# Reading the interface of a minibinder for a DinB family protein

The starting design is a 69-residue minibinder that lays three helices against a DinB family protein from Actinomycetota.

Target sequence: MTELAPDPELLPDADEAATLHSFLEYYRSVFIRKAEGLSDEQVRLTVGNSELTLLGLVRHMAEVERGWFRRRFMDIDCPFLYCGDPAAPGADGADPDGADPDGDFHPGPGDTMAEAMRALQVEIDFARAATAGVPMHTLALADPAWNRIPGWRPSLRWILVHLIEEYARHCGHADLLREVADGATGD

Starting design: MSDEEEHKEMSKKHPSYGKAFIEFAEAAQKEAEAEDGEEGEKALDELREARIRVEELVVETEKEEAAAQ

Predicted complex (target, then binder):
Amino acid sequence: MTELAPDPELLPDADEAATLHSFLEYYRSVFIRKAEGLSDEQVRLTVGNSELTLLGLVRHMAEVERGWFRRRFMDIDCPFLYCGDPAAPGADGADPDGADPDGDFHPGPGDTMAEAMRALQVEIDFARAATAGVPMHTLALADPAWNRIPGWRPSLRWILVHLIEEYARHCGHADLLREVADGATGD
Amino acid sequence: MSDEEEHKEMSKKHPSYGKAFIEFAEAAQKEAEAEDGEEGEKALDELREARIRVEELVVETEKEEAAAQ
């Protein structure tokens, strides 16, 4: 799939929207490549005392995309993919099997990279559709109560910058995990 | 691949889906151009209505995909 699509180009002299979209597209592509082509065992390796794994990172980015573009930007009520719904009945009650805020990094034995990649692609496709042609100053539609800062509604430009930051940081994590898994170094 | 090409790909998958997202972007552009006050509030209401239509079609699409699995 990604073999037939070259990395999106960065656009150094484009307007704000094209610049931000091209950077996000670039980092989506780079991140996905760092997690491809490995066995089920390799994607579960860790480094040192960290719980980070390539599988967990892909699951995490699917949750990040979903949380920002579905829940916050579009105000669409949707369940968590891996972390559980903290608002669900039993999540905070008597049921110990409720929300796990780090559930993206706690895959069970049957959870696979193939499934995580499909989930990430679904969320990326939604994000692309939801933001195409939308002005950069458009504010997230979700009730500010979703945000830590009262009354705060981030703009689309802020969300895009935050997603670029998330991907760039996690590409660094993925580089180290890939090196452990098969000896490949950064790039 | 441009944002337009990716949006077009999504539209081919589900025609109503593509229309809803296009209407959302158009409503967002109108809201961006609206003046503060009554005009701005009306434009924001229309954007929220367009968002609802997107949500309805996303739910329908996910049901169809689940049934096909």
């Amino acid at each position: 799939m990604t073999e037939l699509a070259p990395d999106p180009e960065l656009l150094p002299d484009a307007d704000e929207a094209a610049t931000l979209h091209s950077f996000l597209e670039y980092y989506r592509s780079v991140f996905i490549r760092k997690a491809e082509g490995l066995s089920d065992e390799q994607v579960r390796l860790t480094v040192g005392n960290s719980e980070l794994t390539l599988l967990g990172l892909v699951r995490h980015m699917a949750e990040v995309e979903r949380g920002w573009f579905r829940r916050r930007f579009m105000d669409i009520d949707c369940p968590f993919l891996y972390c559980g719904d903290p608002a669900a009945p039993g999540a905070d009650g008597a049921d110990p099997d409720g929300a796990d805020p780090d559930g993206d990094f706690h895959p069970g034995p049957g959870d696979t990279m193939a499934e995580a990649m499909r989930a990430l692609q679904v969320e990326i496709d939604f994000a692309r559709a939801a933001t195409a042609g939308v002005p950069m100053h458009t504010l997230a539609l979700a009730d500010p109560a979703w945000n830590r800062i009262p009354g705060w509604r981030p703009s689309l430009r802020w969300i895009l910058v935050h997603l670029i930051e998330e991907y760039a940081r996690h590409c660094g994590h993925a580089d180290l995990l890939r090196e452990v898994a098969d000896g490949a170094t950064g790039d | 691949m441009s944002d337009e090409e990716e949006h077009k790909e999504m539209s081919k998958k589900h025609p109503s889906y593509g229309k809803a997202f296009i209407e959302f972007a158009e409503a967002a552009q109108k809201e961006a151009e609206a003046e503060d006050g009554e005009e701005g509030e009306k434009a924001l209401d229309e954007l929220r209505e367009a968002r609802i239509r997107v949500e309805e079609l996303v739910v329908e699409t996910e049901k169809e995909e689940a049934a096909a699995q």

From helix 2, binder F21 and F24 cover a nonpolar patch that includes target M74, F126, A129 and L141. Helix 1 lies near target R128 and A132, while helix 3 follows target M74 through D77.

All structures and outcomes here come from computation, and none has been measured in an experiment. Each step mutates the running best, which changes only when a variant ranks higher.

## 1. Position 17

Binder Y17 only grazes target F126. What is Y to L at position 17 likely to do to binding?

Result: Likely enhance it greatly, and L17 enters the running best. Leucine has no lasting target contact, but binder H7 now meets target A129, and binder E6 nears the like-charged target E25. Removing the bulky ring may let helix 1 settle closer.

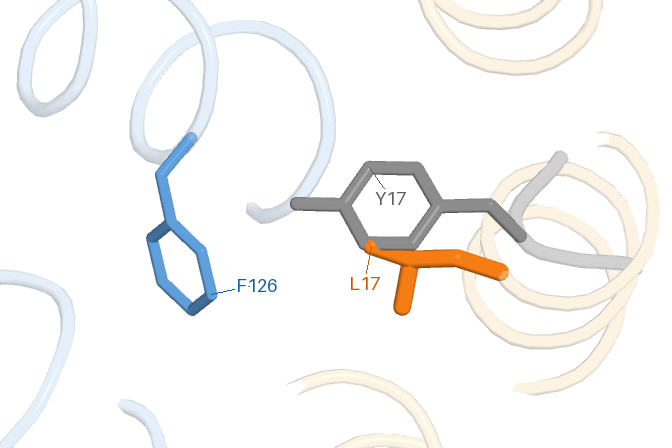
Y to L at position 17 beside target F126, with the old side chain gray, the new one orange and target residues blue. Throughout, dashed lines are the polar contacts of just the one model drawn; the discussion ignores those that don't recur across predictions.

## 2. Position 32

Binder A32 rests against target P135 and H137. After A to L at position 32, does the binder hold on more or less avidly?

Result: Less avidly, the prediction suggests, so A32 stays. Leucine reaches the same residues, but binder Q29 loses its hydrogen bond to the backbone of target G133. The larger side chain may nudge helix 2 away from this loop.

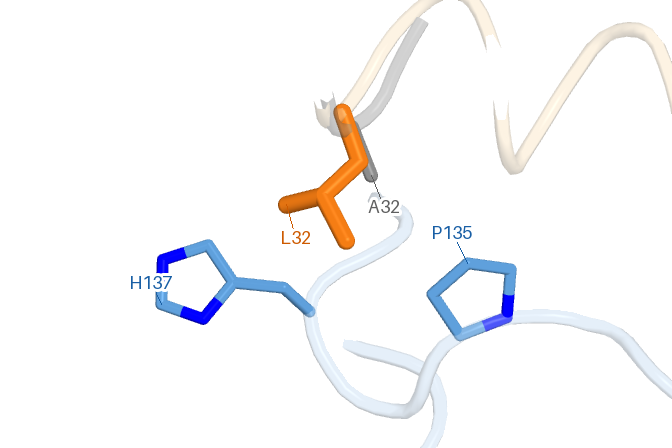
A to L at position 32, with target P135 and H137.

## 3. Position 58

Binder V58 lightly brushes target R70, I76 and F126. V to W at position 58: keep or toss?

Result: Either, since predicted binding is about the same; V58 stays. Tryptophan leans on target R70 and F126, and binder M10 meets target D125, but binder H7 lets go of target A129. Gains and losses may cancel.

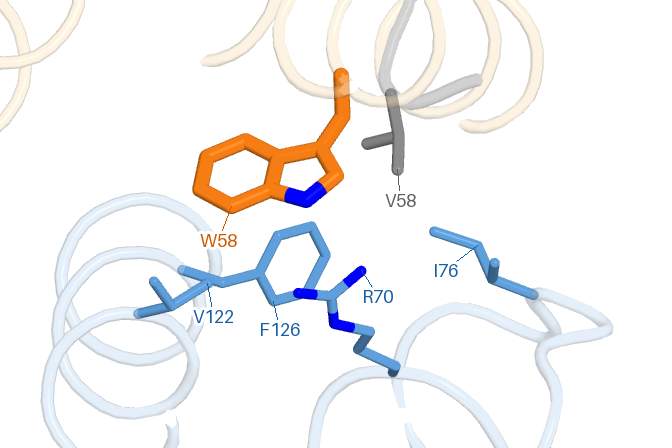
V to W at position 58, with target R70, I76, V122 and F126.

## 4. Positions 7 and 51

Binder H7 hydrogen-bonds to the backbone of target A129 and A132. Binder R51 lies along target M74, D75 and L141, bonding to the D75 backbone. Would a colleague be right to expect poorer binding from H to M at position 7 with R to F at position 51?

Result: Yes, predicted binding is far poorer, and both mutations are dropped. No reliable placement emerges. Neither new side chain can donate those hydrogen bonds, a plausible cause, though their effects cannot be separated.

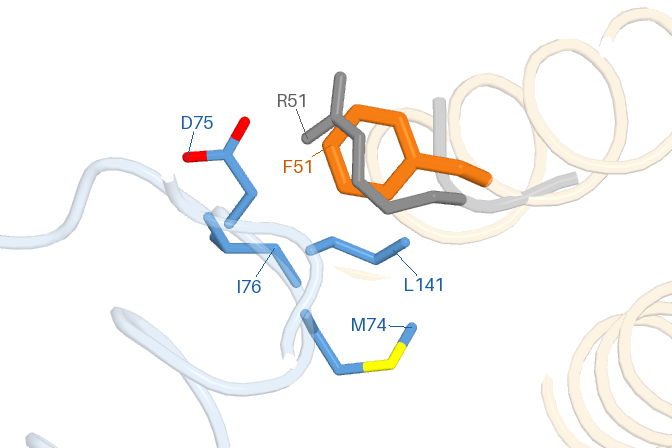
R to F at position 51, with target M74, D75, I76 and L141.

## 5. Position 51

Binder R51 offers both a long stem against target M74 and L141 and a polar tip for the D75 backbone. What is R to M at position 51 likely to do to binding?

Result: Likely diminish it, so R51 stays. The binder sits differently, with M51 against target D125, F126 and A129. Arginine's hydrogen bond may help set the binder's orientation.

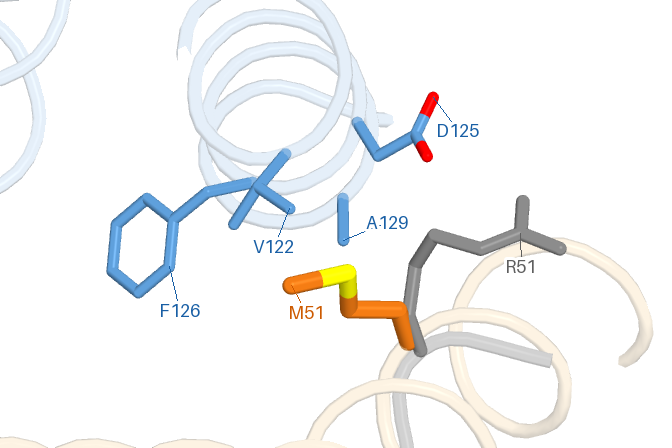
R to M at position 51, the old binder overlaid on the new pose, with target D125, F126 and A129.

## 6. Positions 3 and 55

Binder D3 touches target A132 and G133, bonding to the G133 backbone. Binder E55 touches target I76 and bonds to the D77 backbone. After D to T at position 3 and E to Q at position 55, is binding more or less avid?

Result: Apparently neither, as modelled, and the running best stands. T3 preserves aspartate's contacts. Q55 still touches target I76 but loses the hydrogen bond, which may be dispensable.

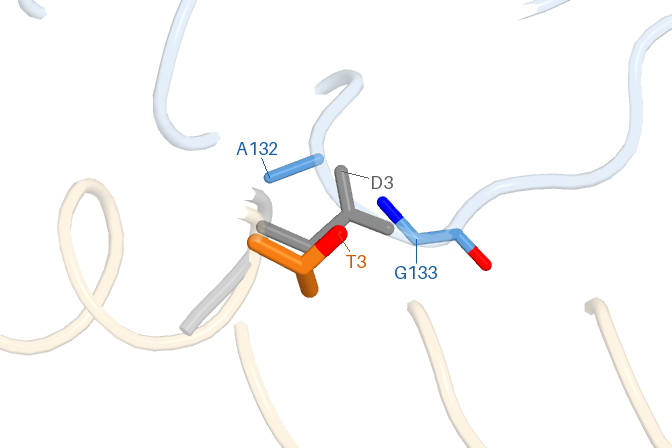
D to T at position 3, with target A132 and G133.

## 7. Position 47

Binder L47, in helix 3, meets target L141. L to V at position 47: keep or toss?

Result: Toss; predicted binding worsens. Valine still touches target L141, but binder A32 parts from target H137. A shorter side chain, less suited to helices, may support this edge less well.

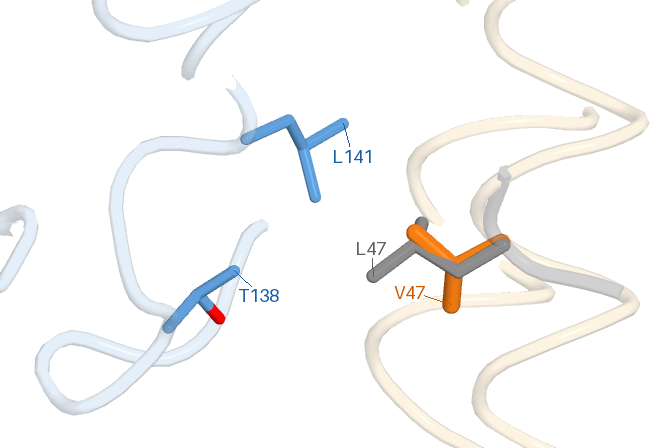
L to V at position 47, with target T138 and L141.

## 8. Position 54

Binder V54 sits against target M74. A colleague thinks V to L at position 54 weakens binding. Do you agree?

Result: The prediction backs the colleague by a wide margin, so V54 stays. Leucine still meets target M74, and binder R51 gains a salt bridge to target D75, but binder H7 loses its packing against target A129. Extra bulk here may tilt the binder.

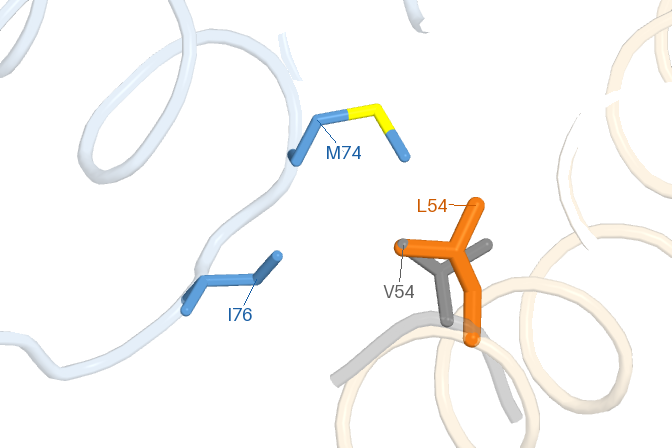
V to L at position 54, with target M74 and I76.

## 9. Positions 3 and 21

Binder D3 contacts target A132 and G133, while binder F21 covers target F126, A129 and A130. What are D to H at position 3 and F to M at position 21 likely to do to binding?

Result: Likely nothing, and neither is carried forward. Both keep their neighbours, though H3 lacks the hydrogen bond to target G133. Flexible, nonpolar methionine seems able to stand in for the ring.

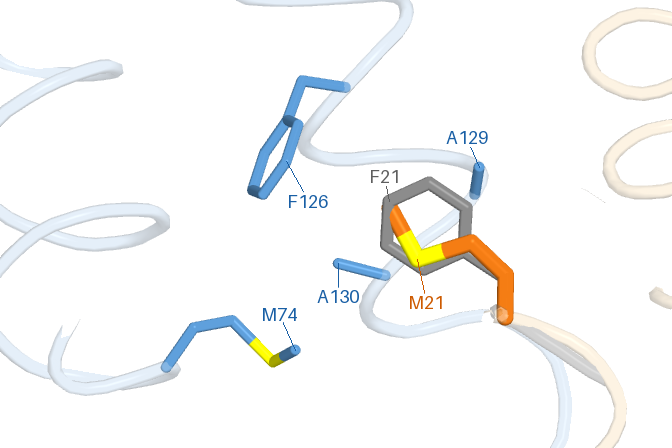
F to M at position 21, with target M74, F126, A129 and A130.

## 10. Position 10

Binder M10 touches target A129. After M to W at position 10, is binding more or less avid?

Result: Computed binding looks unchanged, so M10 stays. Tryptophan meets target D125 instead, and binder H7 loses its hold on target A129. The ring may simply trade contacts of similar worth.

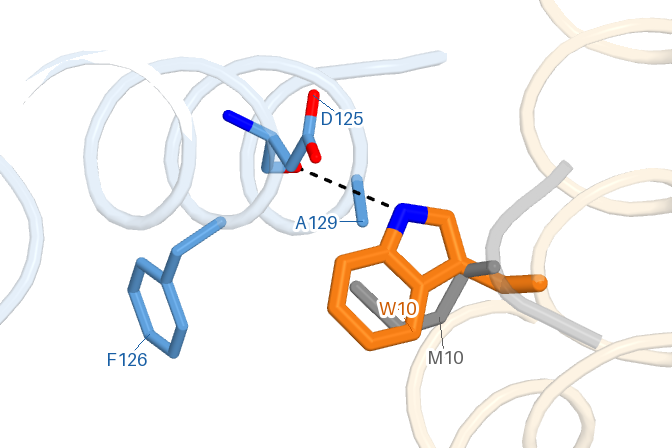
M to W at position 10, with target D125, F126 and A129.

## 11. Positions 6 and 16

Binder E6 lies against target R128 and A132, near target E25. Binder S16 has no persistent target contact. E to L at position 6 with S to K at position 16: keep or toss?

Result: Keep; predicted binding improves, and both join the running best. L6 retains the packing without a negative charge near target E25. K16 makes no lasting contact but may favor the helix. Either mutation, or both, could be responsible.

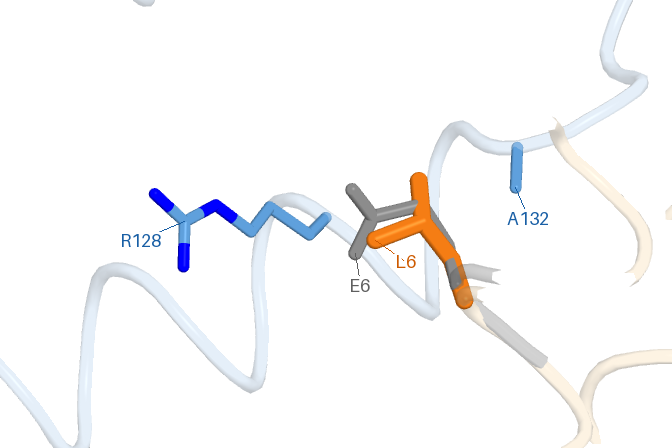
E to L at position 6, with target R128 and A132.

## 12. Position 55

Binder E55 meets target I76 and the D77 backbone. Is a colleague right that E to R at position 55 makes binding poorer?

Result: No, predicted binding is comparable, and E55 stays. Arginine keeps only the I76 contact. Binder E31 gains a hydrogen bond to target H137, and binder R51 bonds to the backbone of target F73 and L139. Lost packing around target H137 and L141 may offset these gains.

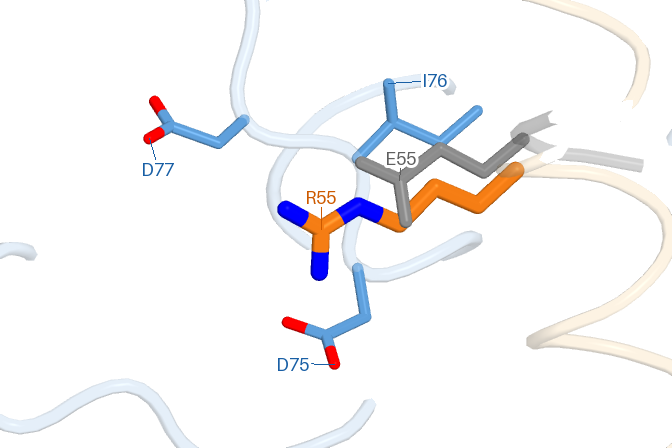
E to R at position 55, with target D75, I76 and D77.

## 13. Positions 21 and 51

Binder F21 covers target F126, A129 and A130, and binder R51 holds the backbone of target D75. What are F to D at position 21 and R to W at position 51 likely to do to binding?

Result: Likely diminish it severely, so both are dropped. The binder cannot be placed with confidence. Burying a charge and replacing arginine with a rigid ring could each contribute.

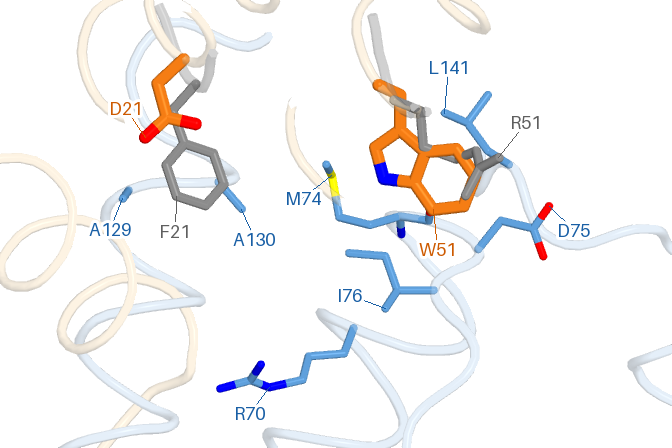
F to D at position 21 and R to W at position 51, overlaid on the earlier pose, with target M74, D75, A129 and L141.

## 14. Positions 3 and 54

Binder D3 adjoins target A132 and G133, and binder V54 meets target M74. After D to T at position 3 and V to L at position 54, is binding more or less avid?

Result: Far less avid, by prediction, and neither is kept. Local contacts survive, but binder L6 shifts from target A132 to A129, and binder H7 loses A129. Step 8 points to L54 as the likelier cause.

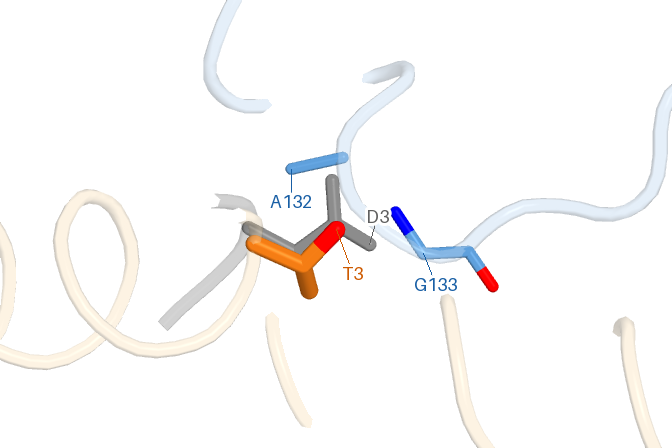
D to T at position 3, with target A132 and G133.

## 15. Positions 24 and 51

Binder F24 nestles among target F73, M74, V134 and L141, while binder R51 spans target M74, D75 and L141. F to D at position 24 with R to W at position 51: keep or toss?

Result: Toss; predicted binding worsens sharply, with no dependable arrangement of the complex. Aspartate probably suits this greasy pocket poorly, but W51 may share the blame.

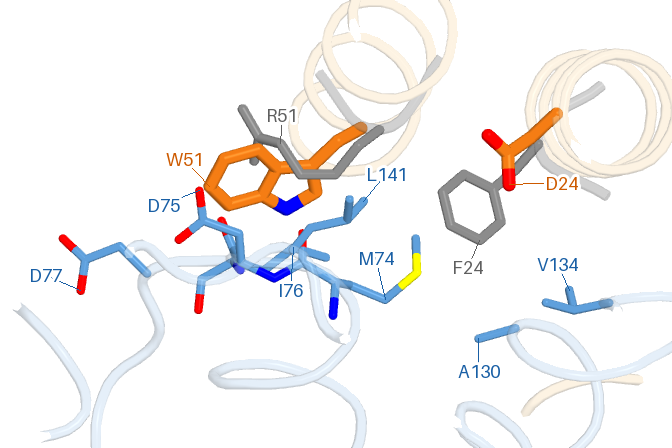
F to D at position 24 and R to W at position 51, overlaid on the earlier pose, with target M74, D75, V134 and L141.

## 16. Position 21

Binder F21 lies over target F126, A129 and A130. A colleague expects F to R at position 21 to weaken binding. Is that so?

Result: Yes, the computed loss is large, and F21 stays. No trustworthy placement is found. Given that methionine is tolerated in step 9, this patch probably needs a nonpolar partner.

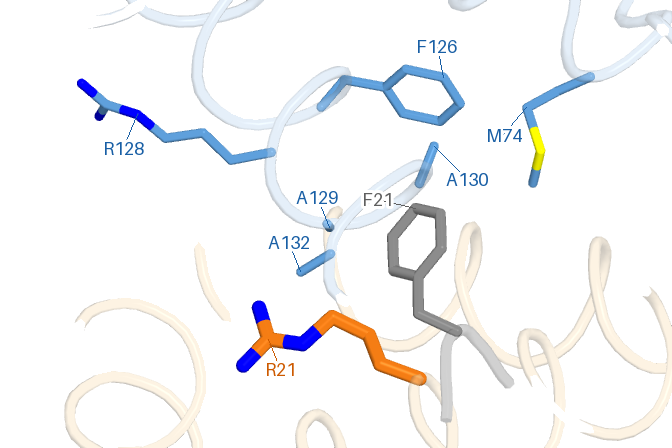
F to R at position 21, with target F126, R128, A129 and A130.

## 17. Position 57

Binder L57, in helix 3, has no sustained target contact. What is L to A at position 57 likely to do to binding?

Result: Likely enhance it, and A57 joins the running best. Alanine also makes no lasting contact. Binder E55, V58 and E62 lose their links to target D77, F126 and R70, respectively, so the contacts do not explain the gain.

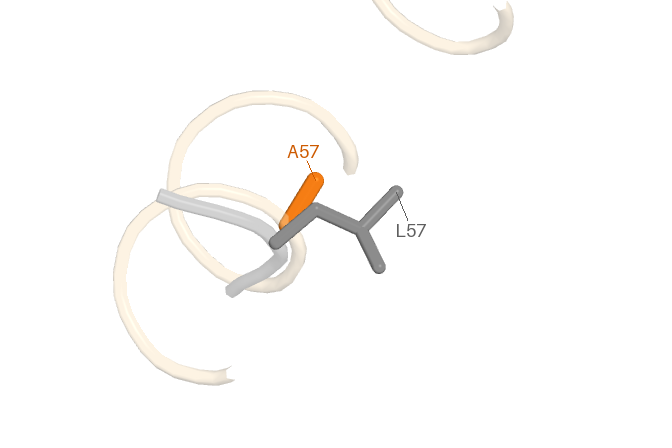
L to A at position 57, with no target residue near enough to draw.

## What the target wants

The best design carries L6, K16, L17 and A57, and is predicted to bind far better than the start, with a confidently modelled interface.

Final design: MSDEELHKEMSKKHPKLGKAFIEFAEAAQKEAEAEDGEEGEKALDELREARIRVEEAVVETEKEEAAAQ

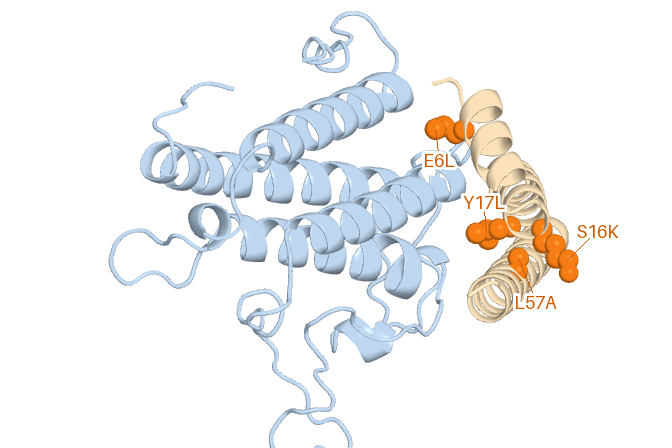
The whole final complex, with the target pale blue, the binder pale orange and side chains that differ from the start as orange spheres.

The predictions favor a nonpolar centre: phenylalanine or perhaps methionine at binder position 21, with F24 beside it. Around that centre they favor closely matched sizes, with alanine over leucine at 32, leucine over valine at 47 and valine over leucine at 54. The best design also keeps hydrogen bonds from binder H7, Q29 and R51 to the target backbone, though of these only R51 is mutated alone.

Away from direct contact, the predictions favor the smaller L17 and A57. They also favor uncharged L6 together with K16, while binder positions 3, 10, 55 and 58 tolerate some variety. They argue against charge on the nonpolar patch, extra bulk at 32 or 54, and giving up R51.